Mutating a nanobody against a periplasmic heavy metal sensor

The target is a periplasmic heavy metal sensor from Bacteroidota, possibly a single domain of it: MKIRFFTLAITCIAVQVLTAQSPYSPYGCLHEKAEEMKADKVAFVTERVGFTTNEAALFWIQYNEFETEMKKLKAIERATKQSLTKDSDEKDYAKVLKVMSDIEKKRFELKTRYFEKYKKILSSEKLFLYYQAEKEYRRFLLDKIAQKGTGKGLPTECMKNKNSR

The starting nanobody, numbered sequentially and not by an antibody scheme, is: QVQLQESGGGLVQAGGSLRLSCAVSGSYRIPIAGDWYRQAPGKQRELVASLTFEDYTDYADSVKGRFTITRDNAKNTVYLQMNSLKPEDTAVYYCHALVLLRGPSPRAAFYWGQGTQVTVSS

The two are predicted to dock like this:
């Protein structure tokens, strides 16, 4: 795994929390969990797909670019929905709906573009296994959270001082 | 504070051209959506041209083929190029933008410009 790959992941996550050292900071606790889950995903997916060293190096670069663009779209979508207030009129709602429709069009275009980029790195079999592993990782993560969350076992201080799961 | 500054209006003869500009103040990015509306005396404000996320555009039938909405992200400005102007295009033109406000929790809000007069003489 190249150092550049980890640097990109850290940069995308860590930028806004450098001053938040308190264990009670909502960003500190959530940031650490997000980094742990990302590292777990890389290991989980790599093992299930059976990436070669070269495939993994190239694939995870493309994956991180895709995720960065998807995060930008999510932020824009959220901000767009939040622009509506009780005083908004019909043209405001119509414009927000149009923007949301165009964001969905962009999501589809991004997924298609990166599907084609992944095809240049992976065989069709490995690419199918990747998409399957993504779904399995989500299920695995939910089961892991449920196992630790039986009787609400998550750290209370993180839950009180952070919007942890 | 975010302000929208319109410019480029004026008096022009039929068949002529004008380019309207709508500049977004501050270090904010070009709006997520930028629109031009117009309002002739005694009429309701109507949408003329719309530019949304990733430069998807739409136009009122009455201006399609004559008007072009564009933007320049480096200048935080939305433009309306108006060609083949007709006396029926005479109106106050308003910029309307959904502007993304940068920060740790990005927000967006709608803003209106004050309007710029376009008068097309026959």
């Amino acid at each position: 795994m190249k150092i550049r790959f980890f640097t990109l992941a850290i940069t995308c996550i860590a930028v806004q929390v450098l001053t938040a050292q308190s264990p009670y900071s909502p960003y500190g606790c959530l940031h650490e969990k997000a980094e742990e889950m990302k590292a777990d995903k890389v290991a989980f997916v790599t093992e299930r797909v059976g990436f070669t060293t070269n495939e993994a190096a190239l694939f995870w670069i493309q994956y991180n670019e895709f995720e960065t663009e998807m995060k930008k779209l999510k932020a824009i979508e959220r901000a767009t929905k939040q622009s509506l207030t009780k005083d908004s009129d019909e043209k405001d709602y119509a414009k927000v709906l149009k923007v949301m429709s165009d964001i969905e069009k962009k999501r589809f275009e991004l997924k298609t573009r990166y599907f084609e980029k992944y095809k240049k790195i992976l065989s069709s079999e490995k690419l199918f296994l990747y998409y399957q592993a993504e779904k399995e990782y989500r299920r695995f993560l939910l089961d892991k959270i449920a196992q630790k969350g039986t009787g609400k076992g998550l750290p209370t201080e993180c839950m009180k001082n952070k919007n942890s799961r | 504070q975010v302000q929208l500054q319109e410019s480029g209006g004026g008096l022009v003869q039929a068949g002529g051209s004008l380019r309207l500009s709508c500049a977004v103040s501050g270090s904010y990015r070009i709006p997520i959506a930028g629109d031009w509306y117009r309002q002739a005396p005694g009429k309701q404000r109507e949408l003329v041209a719309s530019l949304t996320f990733e430069d998807y555009t739409d136009y009122a039938d009455s201006v399609k083929g004559r008007f072009t909405i564009t933007r320049d992200n480096a200048k935080n400005t939305v433009y309306l190029q108006m060609n083949s102007l007709k006396p029926e295009d005479t109106a106050v033109y308003y910029c309307h933008a959904l502007v993304l406000l940068r920060g740790p929790s990005p927000r967006a809000a709608f803003y209106w410009g004050q309007g710029t007069q376009v008068t097309v003489s026959s």

Every structure and every effect on binding below is a computed prediction, not a measurement.

Problem: Is the mutant with F to S at position 53, in CDR2, predicted to bind less well than the starting design?

Solution: Yes, less well. The binder's F53 rests against the target's L73, I76, I103 and K106, a largely hydrophobic patch. With serine, the binder cannot be placed reliably. A small polar side chain probably leaves that patch uncovered.

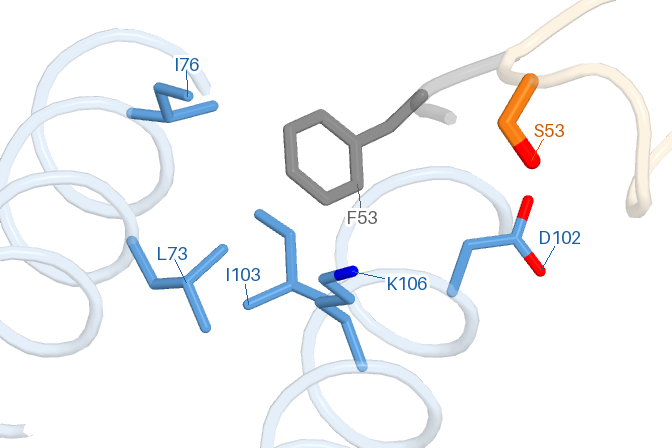
F to S at position 53, overlaid on the earlier pose near L73, I76, I103 and K106, with the old side chain gray, the new one orange and target residues blue. In every panel, a dashed line is a polar contact in that particular model; a bond that most other predictions lack is treated as absent in the text.

Problem: How does S to N at position 50, in CDR2, affect the modelled bound state?

Solution: It is destabilised. The binder's S50 hydrogen-bonds to the target's K95, while the mutant has no dependable pose. Asparagine can also form hydrogen bonds, so its size or geometry may be the difficulty.

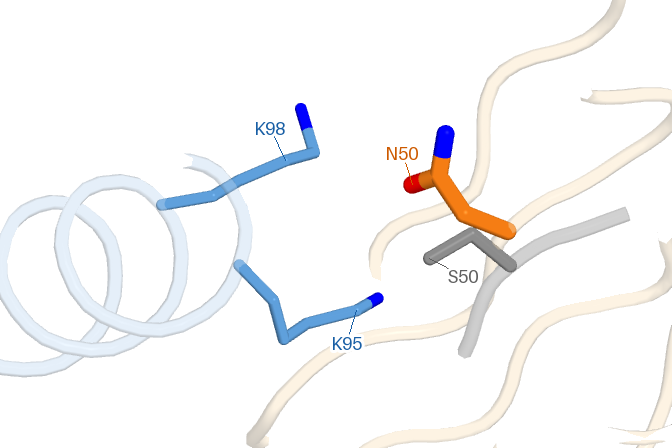
S to N at position 50, with the target's K95 and K98.

Problem: Do I to L at position 32, in CDR1, and F to L at position 110, in CDR3, together bring a gain in predicted affinity?

Solution: Yes, it improves, and this mutant becomes the best design so far. Binder residue 32 keeps the target's I76 but loses V99, and residue 110 keeps D92 and K95 but loses S83 and V96. Elsewhere, the binder's H96 gains a hydrogen bond to the target's D92, and its Y56 settles against the target's E109. The smaller L110 may let neighbours sit better, but neither mutation can be credited alone.

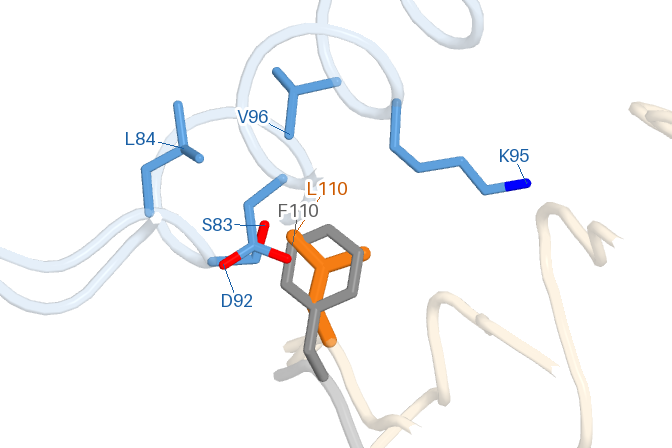
F to L at position 110, with the target's S83, D92, K95 and V96.

Problem: Do L to A at position 32, D to G at position 35 (both CDR1) and F to P at position 53 weaken the predicted interaction?

Solution: Yes, greatly. Before the change, the binder's L32 touches the target's I76, D35 forms a salt bridge with K95, and F53 covers the patch around L73 and I103. Afterwards no credible pose emerges. Losing both nonpolar bulk and a charge pair is a plausible cause, though the shares cannot be separated.

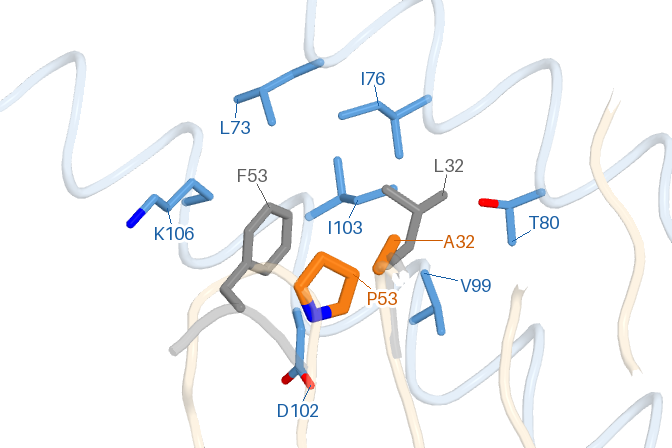
F to P at position 53 and L to A at position 32, overlaid on the earlier pose near the target's L73, I76, V99 and I103.

Problem: Say we engineer H to V at position 96, at the base of CDR3. Is the prediction gain, loss or no real change in binding?

Solution: Loss. The binder's H96 lies against the target's K91 and D92 and hydrogen-bonds to D92. Valine's side chain cannot make that bond, which may be why the mutant's placement becomes uncertain.

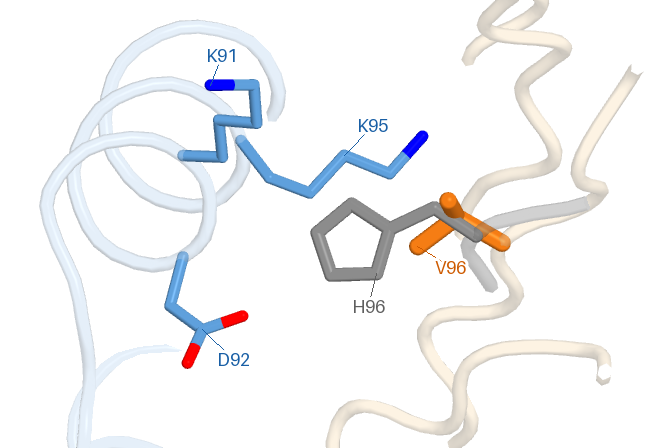
H to V at position 96, overlaid on the earlier pose near the target's K91, D92 and K95.

Problem: True or false: with Y to S at position 56, in CDR2, the nanobody is expected to bind less well than the best design so far.

Solution: True. The binder's Y56 stretches along the target's D102, K105, K106 and E109, hydrogen-bonding to E109 and the backbone of K106. Serine only grazes D102 and K105, and new contacts from the binder's T52 and H96 do not compensate. Serine keeps a hydroxyl but seems too short to replace the ring.

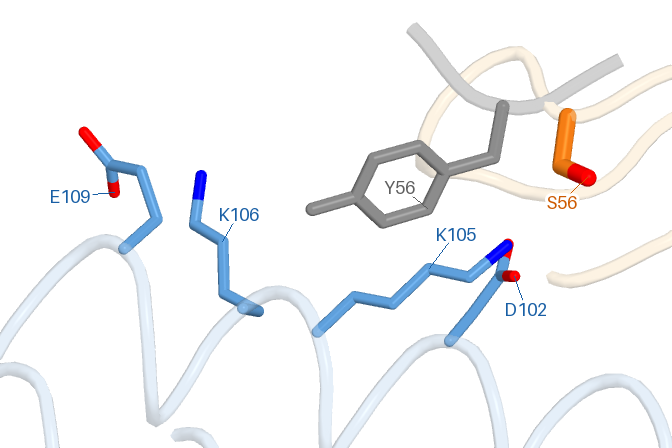
Y to S at position 56, with the target's D102, K105, K106 and E109.

Problem: Is the mutant with L to D at position 51, in CDR2, predicted to bind less well than the best design so far?

Solution: No, about as well, and it is not kept. Either side chain only brushes the target's K95, so the new charge presumably has little to act on. The binder's F53 loses touch with the target's L73 and K106 at no evident cost.

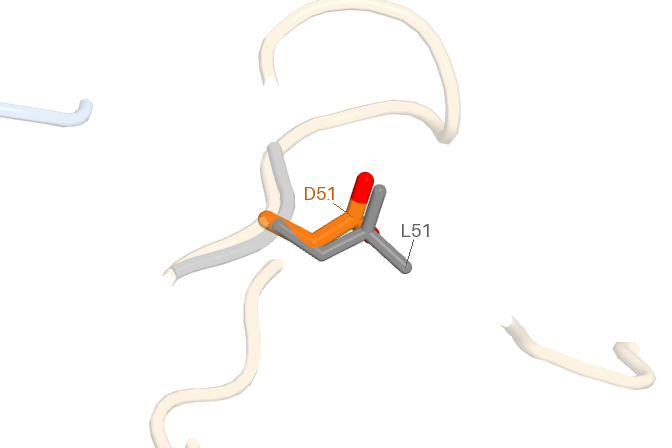
L to D at position 51, with no target residue close enough to be drawn.

Problem: How do L to I at position 32, G to V at position 34 (CDR1) and E to L at position 54 (CDR2) affect the modelled bound state?

Solution: It is stabilised, and the mutations are carried forward. The binder's E54 has no consistent partner in the preceding design, whereas L54 lies against the target's D102, I103 and K106. The restored I32 only skims the target's I76 and T80, and residue 34 stays marginal to K95. Replacing an acid near the target's D102 with a nonpolar side chain is an appealing explanation, but that mutation is not tested alone.

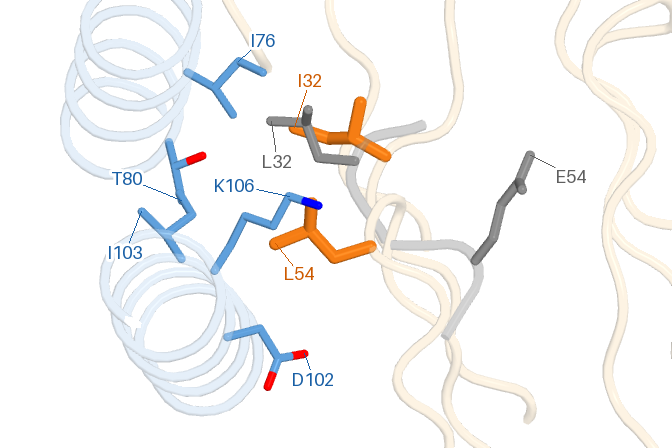
E to L at position 54 and L to I at position 32, with the old binder overlaid on the new pose near the target's I76, D102, I103 and K106.

Problem: Do L to H at position 98, A to T at position 108 and L to N at position 110, all in CDR3, bring a gain in predicted affinity?

Solution: No, they reduce it sharply. The binder's L98 meets the target's T80, A108 meets A79, and L110 lies along D92 and K95. The mutant has no trustworthy pose. Each replacement is more polar, so together they probably spoil a nonpolar face of the loop.

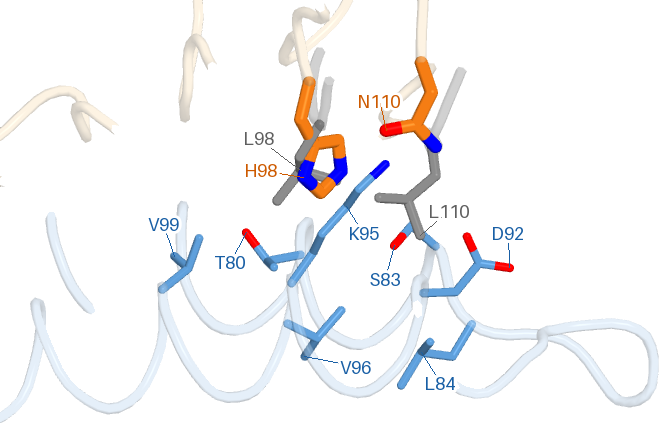
L to N at position 110 and L to H at position 98, with the target's T80, D92, K95 and V96.

Problem: Does P to A at position 106, in CDR3, weaken the predicted interaction?

Solution: No, it is essentially unaffected, and the best design so far stands. The binder's P106 sits at the fringe of the target's A75 and A79. Alanine instead meets the target's V17, while the binder's I30 meets I13 and its I32 meets I76 and V99. These added contacts bring no clear benefit.

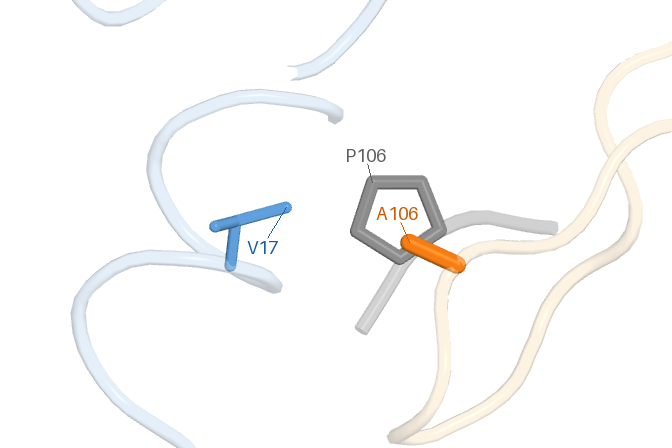
P to A at position 106, with the old binder overlaid on the new pose near the target's V17.

Problem: Say we engineer D to R at position 35. Is the prediction gain, loss or no real change in binding?

Solution: A large loss. The binder's D35 forms a salt bridge with the target's K95, and with arginine no convincing complex is found. The likely reason is that a long, positive side chain now faces the target's K95 and nearby K98, turning attraction into repulsion.

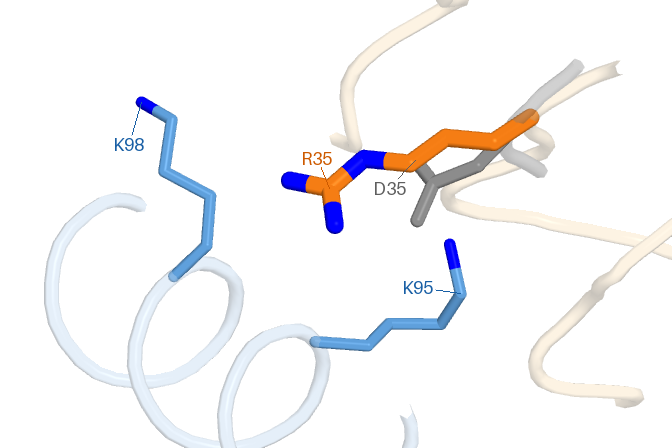
D to R at position 35, with the target's K95 and K98.

Problem: True or false: with L to V at position 54 and L to G at position 98, the nanobody is expected to bind less well than the best design so far.

Solution: False; it is expected to bind about as well, and is not kept. The binder's V54 retains the target's D102 and K106 but loses I103, and G98 gives up T80. New contacts, from the binder's I32 to the target's I76 and V99 and from its R45 to K91, may offset this. Neither leucine appears indispensable.

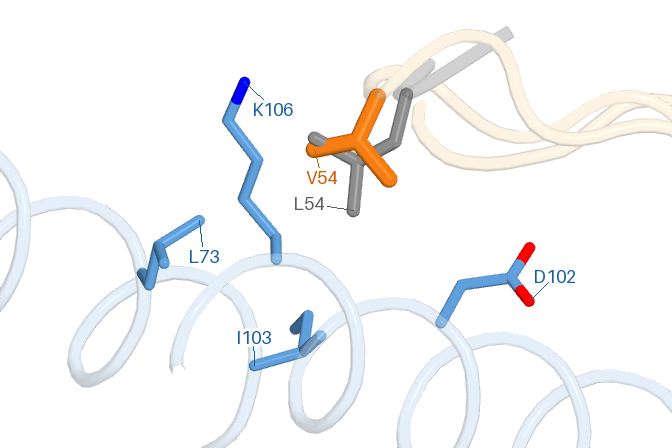
L to V at position 54, with the target's D102, I103 and K106.

Problem: Is the mutant with Y to H at position 56 predicted to bind less well than the best design so far?

Solution: No, about equally well, so tyrosine stays. The binder's Y56 now touches the target's D102 and K105. Histidine keeps D102 and hydrogen-bonds to it, while the binder's D35 and S50 engage the target's K98. Given the earlier serine result, a ring with a polar group may be what suits this position.

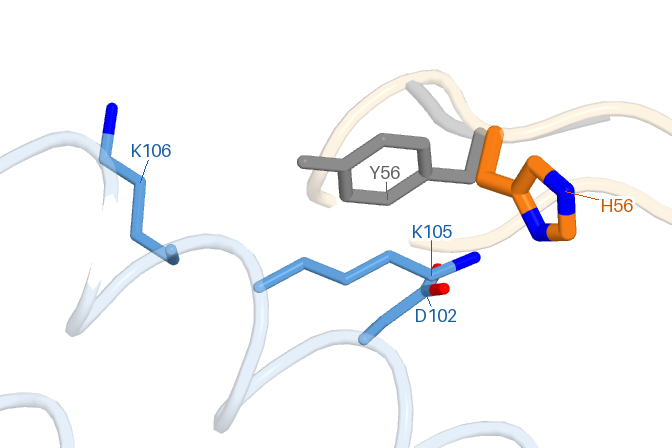
Y to H at position 56, with the target's D102, K105 and K106.

Problem: How does F to M at position 53 affect the modelled bound state?

Solution: Its stability is essentially unaltered, and the mutation is not adopted. Of the target's L73, I76 and I103, which phenylalanine touches, methionine keeps only I103, with gains and losses elsewhere. Since serine fares worse here, nonpolar bulk seems to matter more than aromaticity.

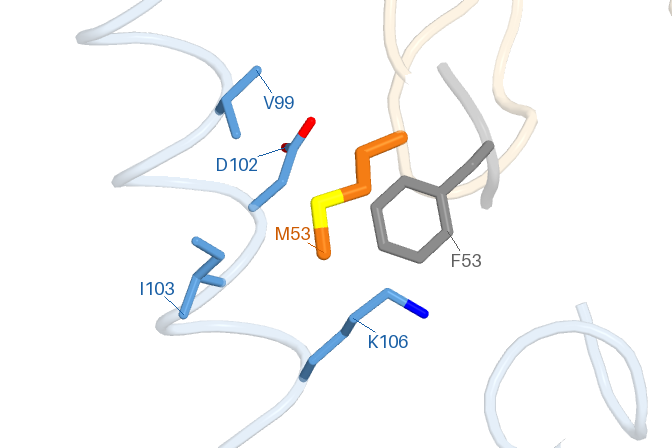
F to M at position 53, with the old binder overlaid on the new pose near the target's V99, I103 and K106.

Problem: Do A to E at position 33 (CDR1), L to K at position 54 and P to S at position 106 bring a gain in predicted affinity?

Solution: No, it falls steeply. The binder's A33 lies against the target's K95, L54 against D102, I103 and K106, and P106 at the edge of the site. The mutant cannot be positioned with any certainty. Glutamate may crowd position 33, and lysine may be repelled by the target's K106, but neither cause is isolated.

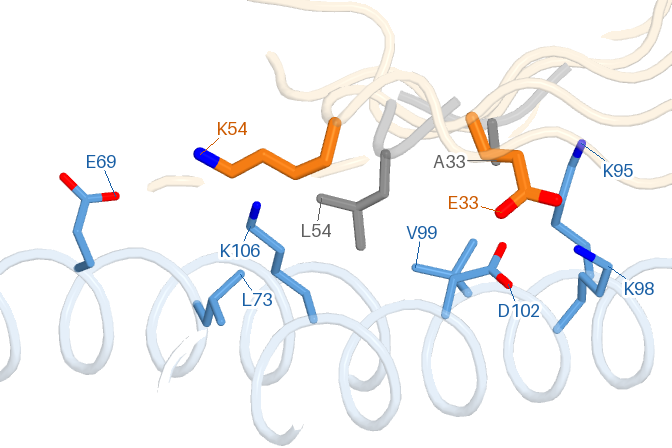
L to K at position 54 and A to E at position 33, with the target's K95, K98, D102 and K106.

Problem: Does T to D at position 52, in CDR2, weaken the predicted interaction?

Solution: No, the interaction tightens, and this is the new best design so far. The binder's T52 hydrogen-bonds to the target's D102. Aspartate instead forms a salt bridge with the target's K98, which apparently outweighs sitting close to the like charge of D102. Neighbours shift too: the binder's L54 exchanges the target's I103 for K105, and Y56 lets go of D102 and K105.

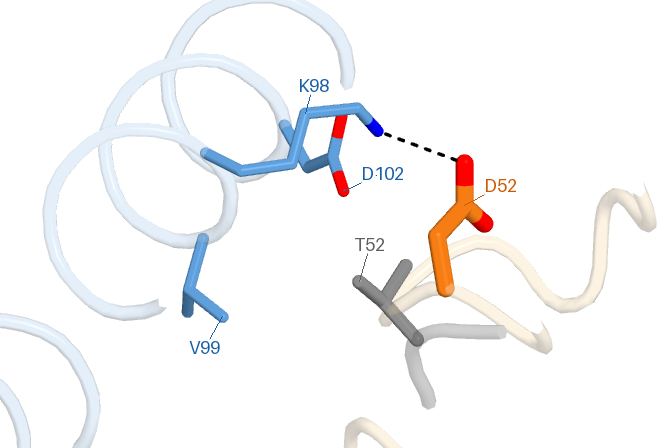
T to D at position 52, with the target's K98, V99 and D102.

Problem: Say we engineer A to F at position 33. Is the prediction gain, loss or no real change in binding?

Solution: A large loss. Phenylalanine keeps alanine's contact with the target's K95 and adds V99. However, the binder's Y37 and H96 come away from the target's K91, and its D52 from D102. The ring may act as a wedge, gaining contact locally while loosening the fit around it.

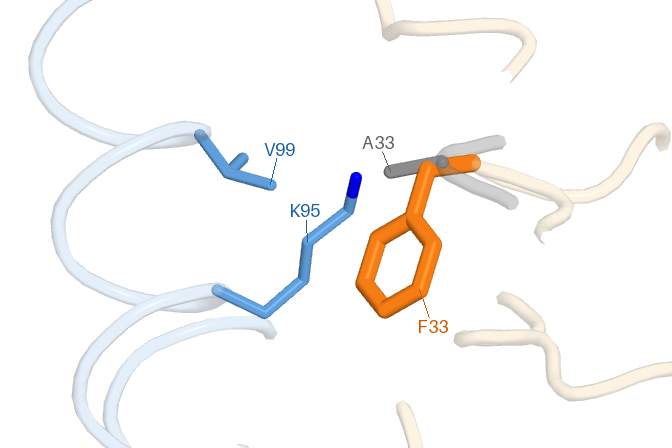
A to F at position 33, with the target's K95 and V99.

Problem: True or false: with G to L at position 103 and P to E at position 104, in CDR3, the nanobody is expected to bind less well than the best design so far.

Solution: False; it is expected to bind about as well, and is not kept. Neither position holds a lasting contact with the target before or after, which probably explains the indifference.

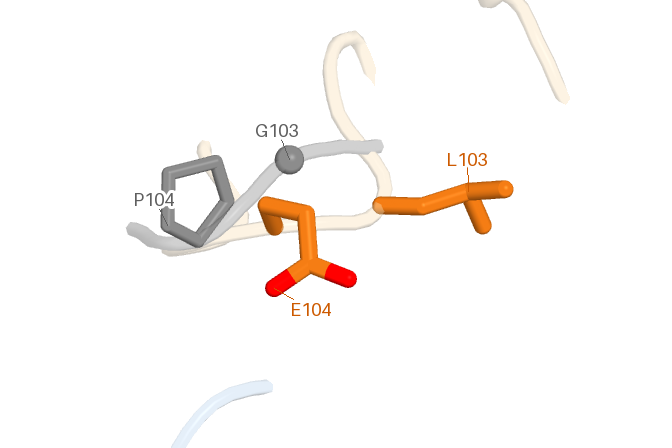
G to L at position 103 and P to E at position 104, with no target residue close enough to be drawn.

The best design overall carries G to V at position 34, T to D at position 52, E to L at position 54 and F to L at position 110. It has a confidently modelled interface and is predicted to bind far better than the start. Its sequence is: QVQLQESGGGLVQAGGSLRLSCAVSGSYRIPIAVDWYRQAPGKQRELVASLDFLDYTDYADSVKGRFTITRDNAKNTVYLQMNSLKPEDTAVYYCHALVLLRGPSPRAALYWGQGTQVTVSS

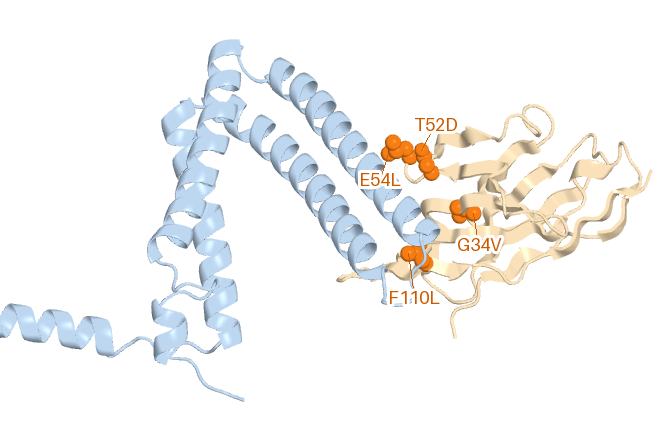
The final complex, with the target pale blue, the binder pale orange and the side chains that differ from the start as orange spheres.

Against this helical surface, the predictions favor acids at binder positions 35 and 52, paired with the target's K95 and K98. They favor a small residue at 33 and serine over asparagine at 50, both near the target's K95, and histidine at 96 to hydrogen-bond with its D92. The binder's framework residues Y37 and W112 rest against the target's K91.

They also favor a large nonpolar side chain at binder position 53 for the target's L73, I76 and I103. Less certainly, they favor a nonpolar neighbour at 54 and a nonpolar CDR3 face, including A108 and L110. Tyrosine or histidine suits position 56, although Y56 is not among the final contacts. Binder positions 51, 103 and 104 tolerate the changes tried, as does alanine at 106.

The changes the predictions disfavor are a positive charge at binder position 35, bulk at 33, small polar side chains at 53 or 56, loss of the hydrogen-bonding group at 96, and making the contact face of CDR3 polar all at once.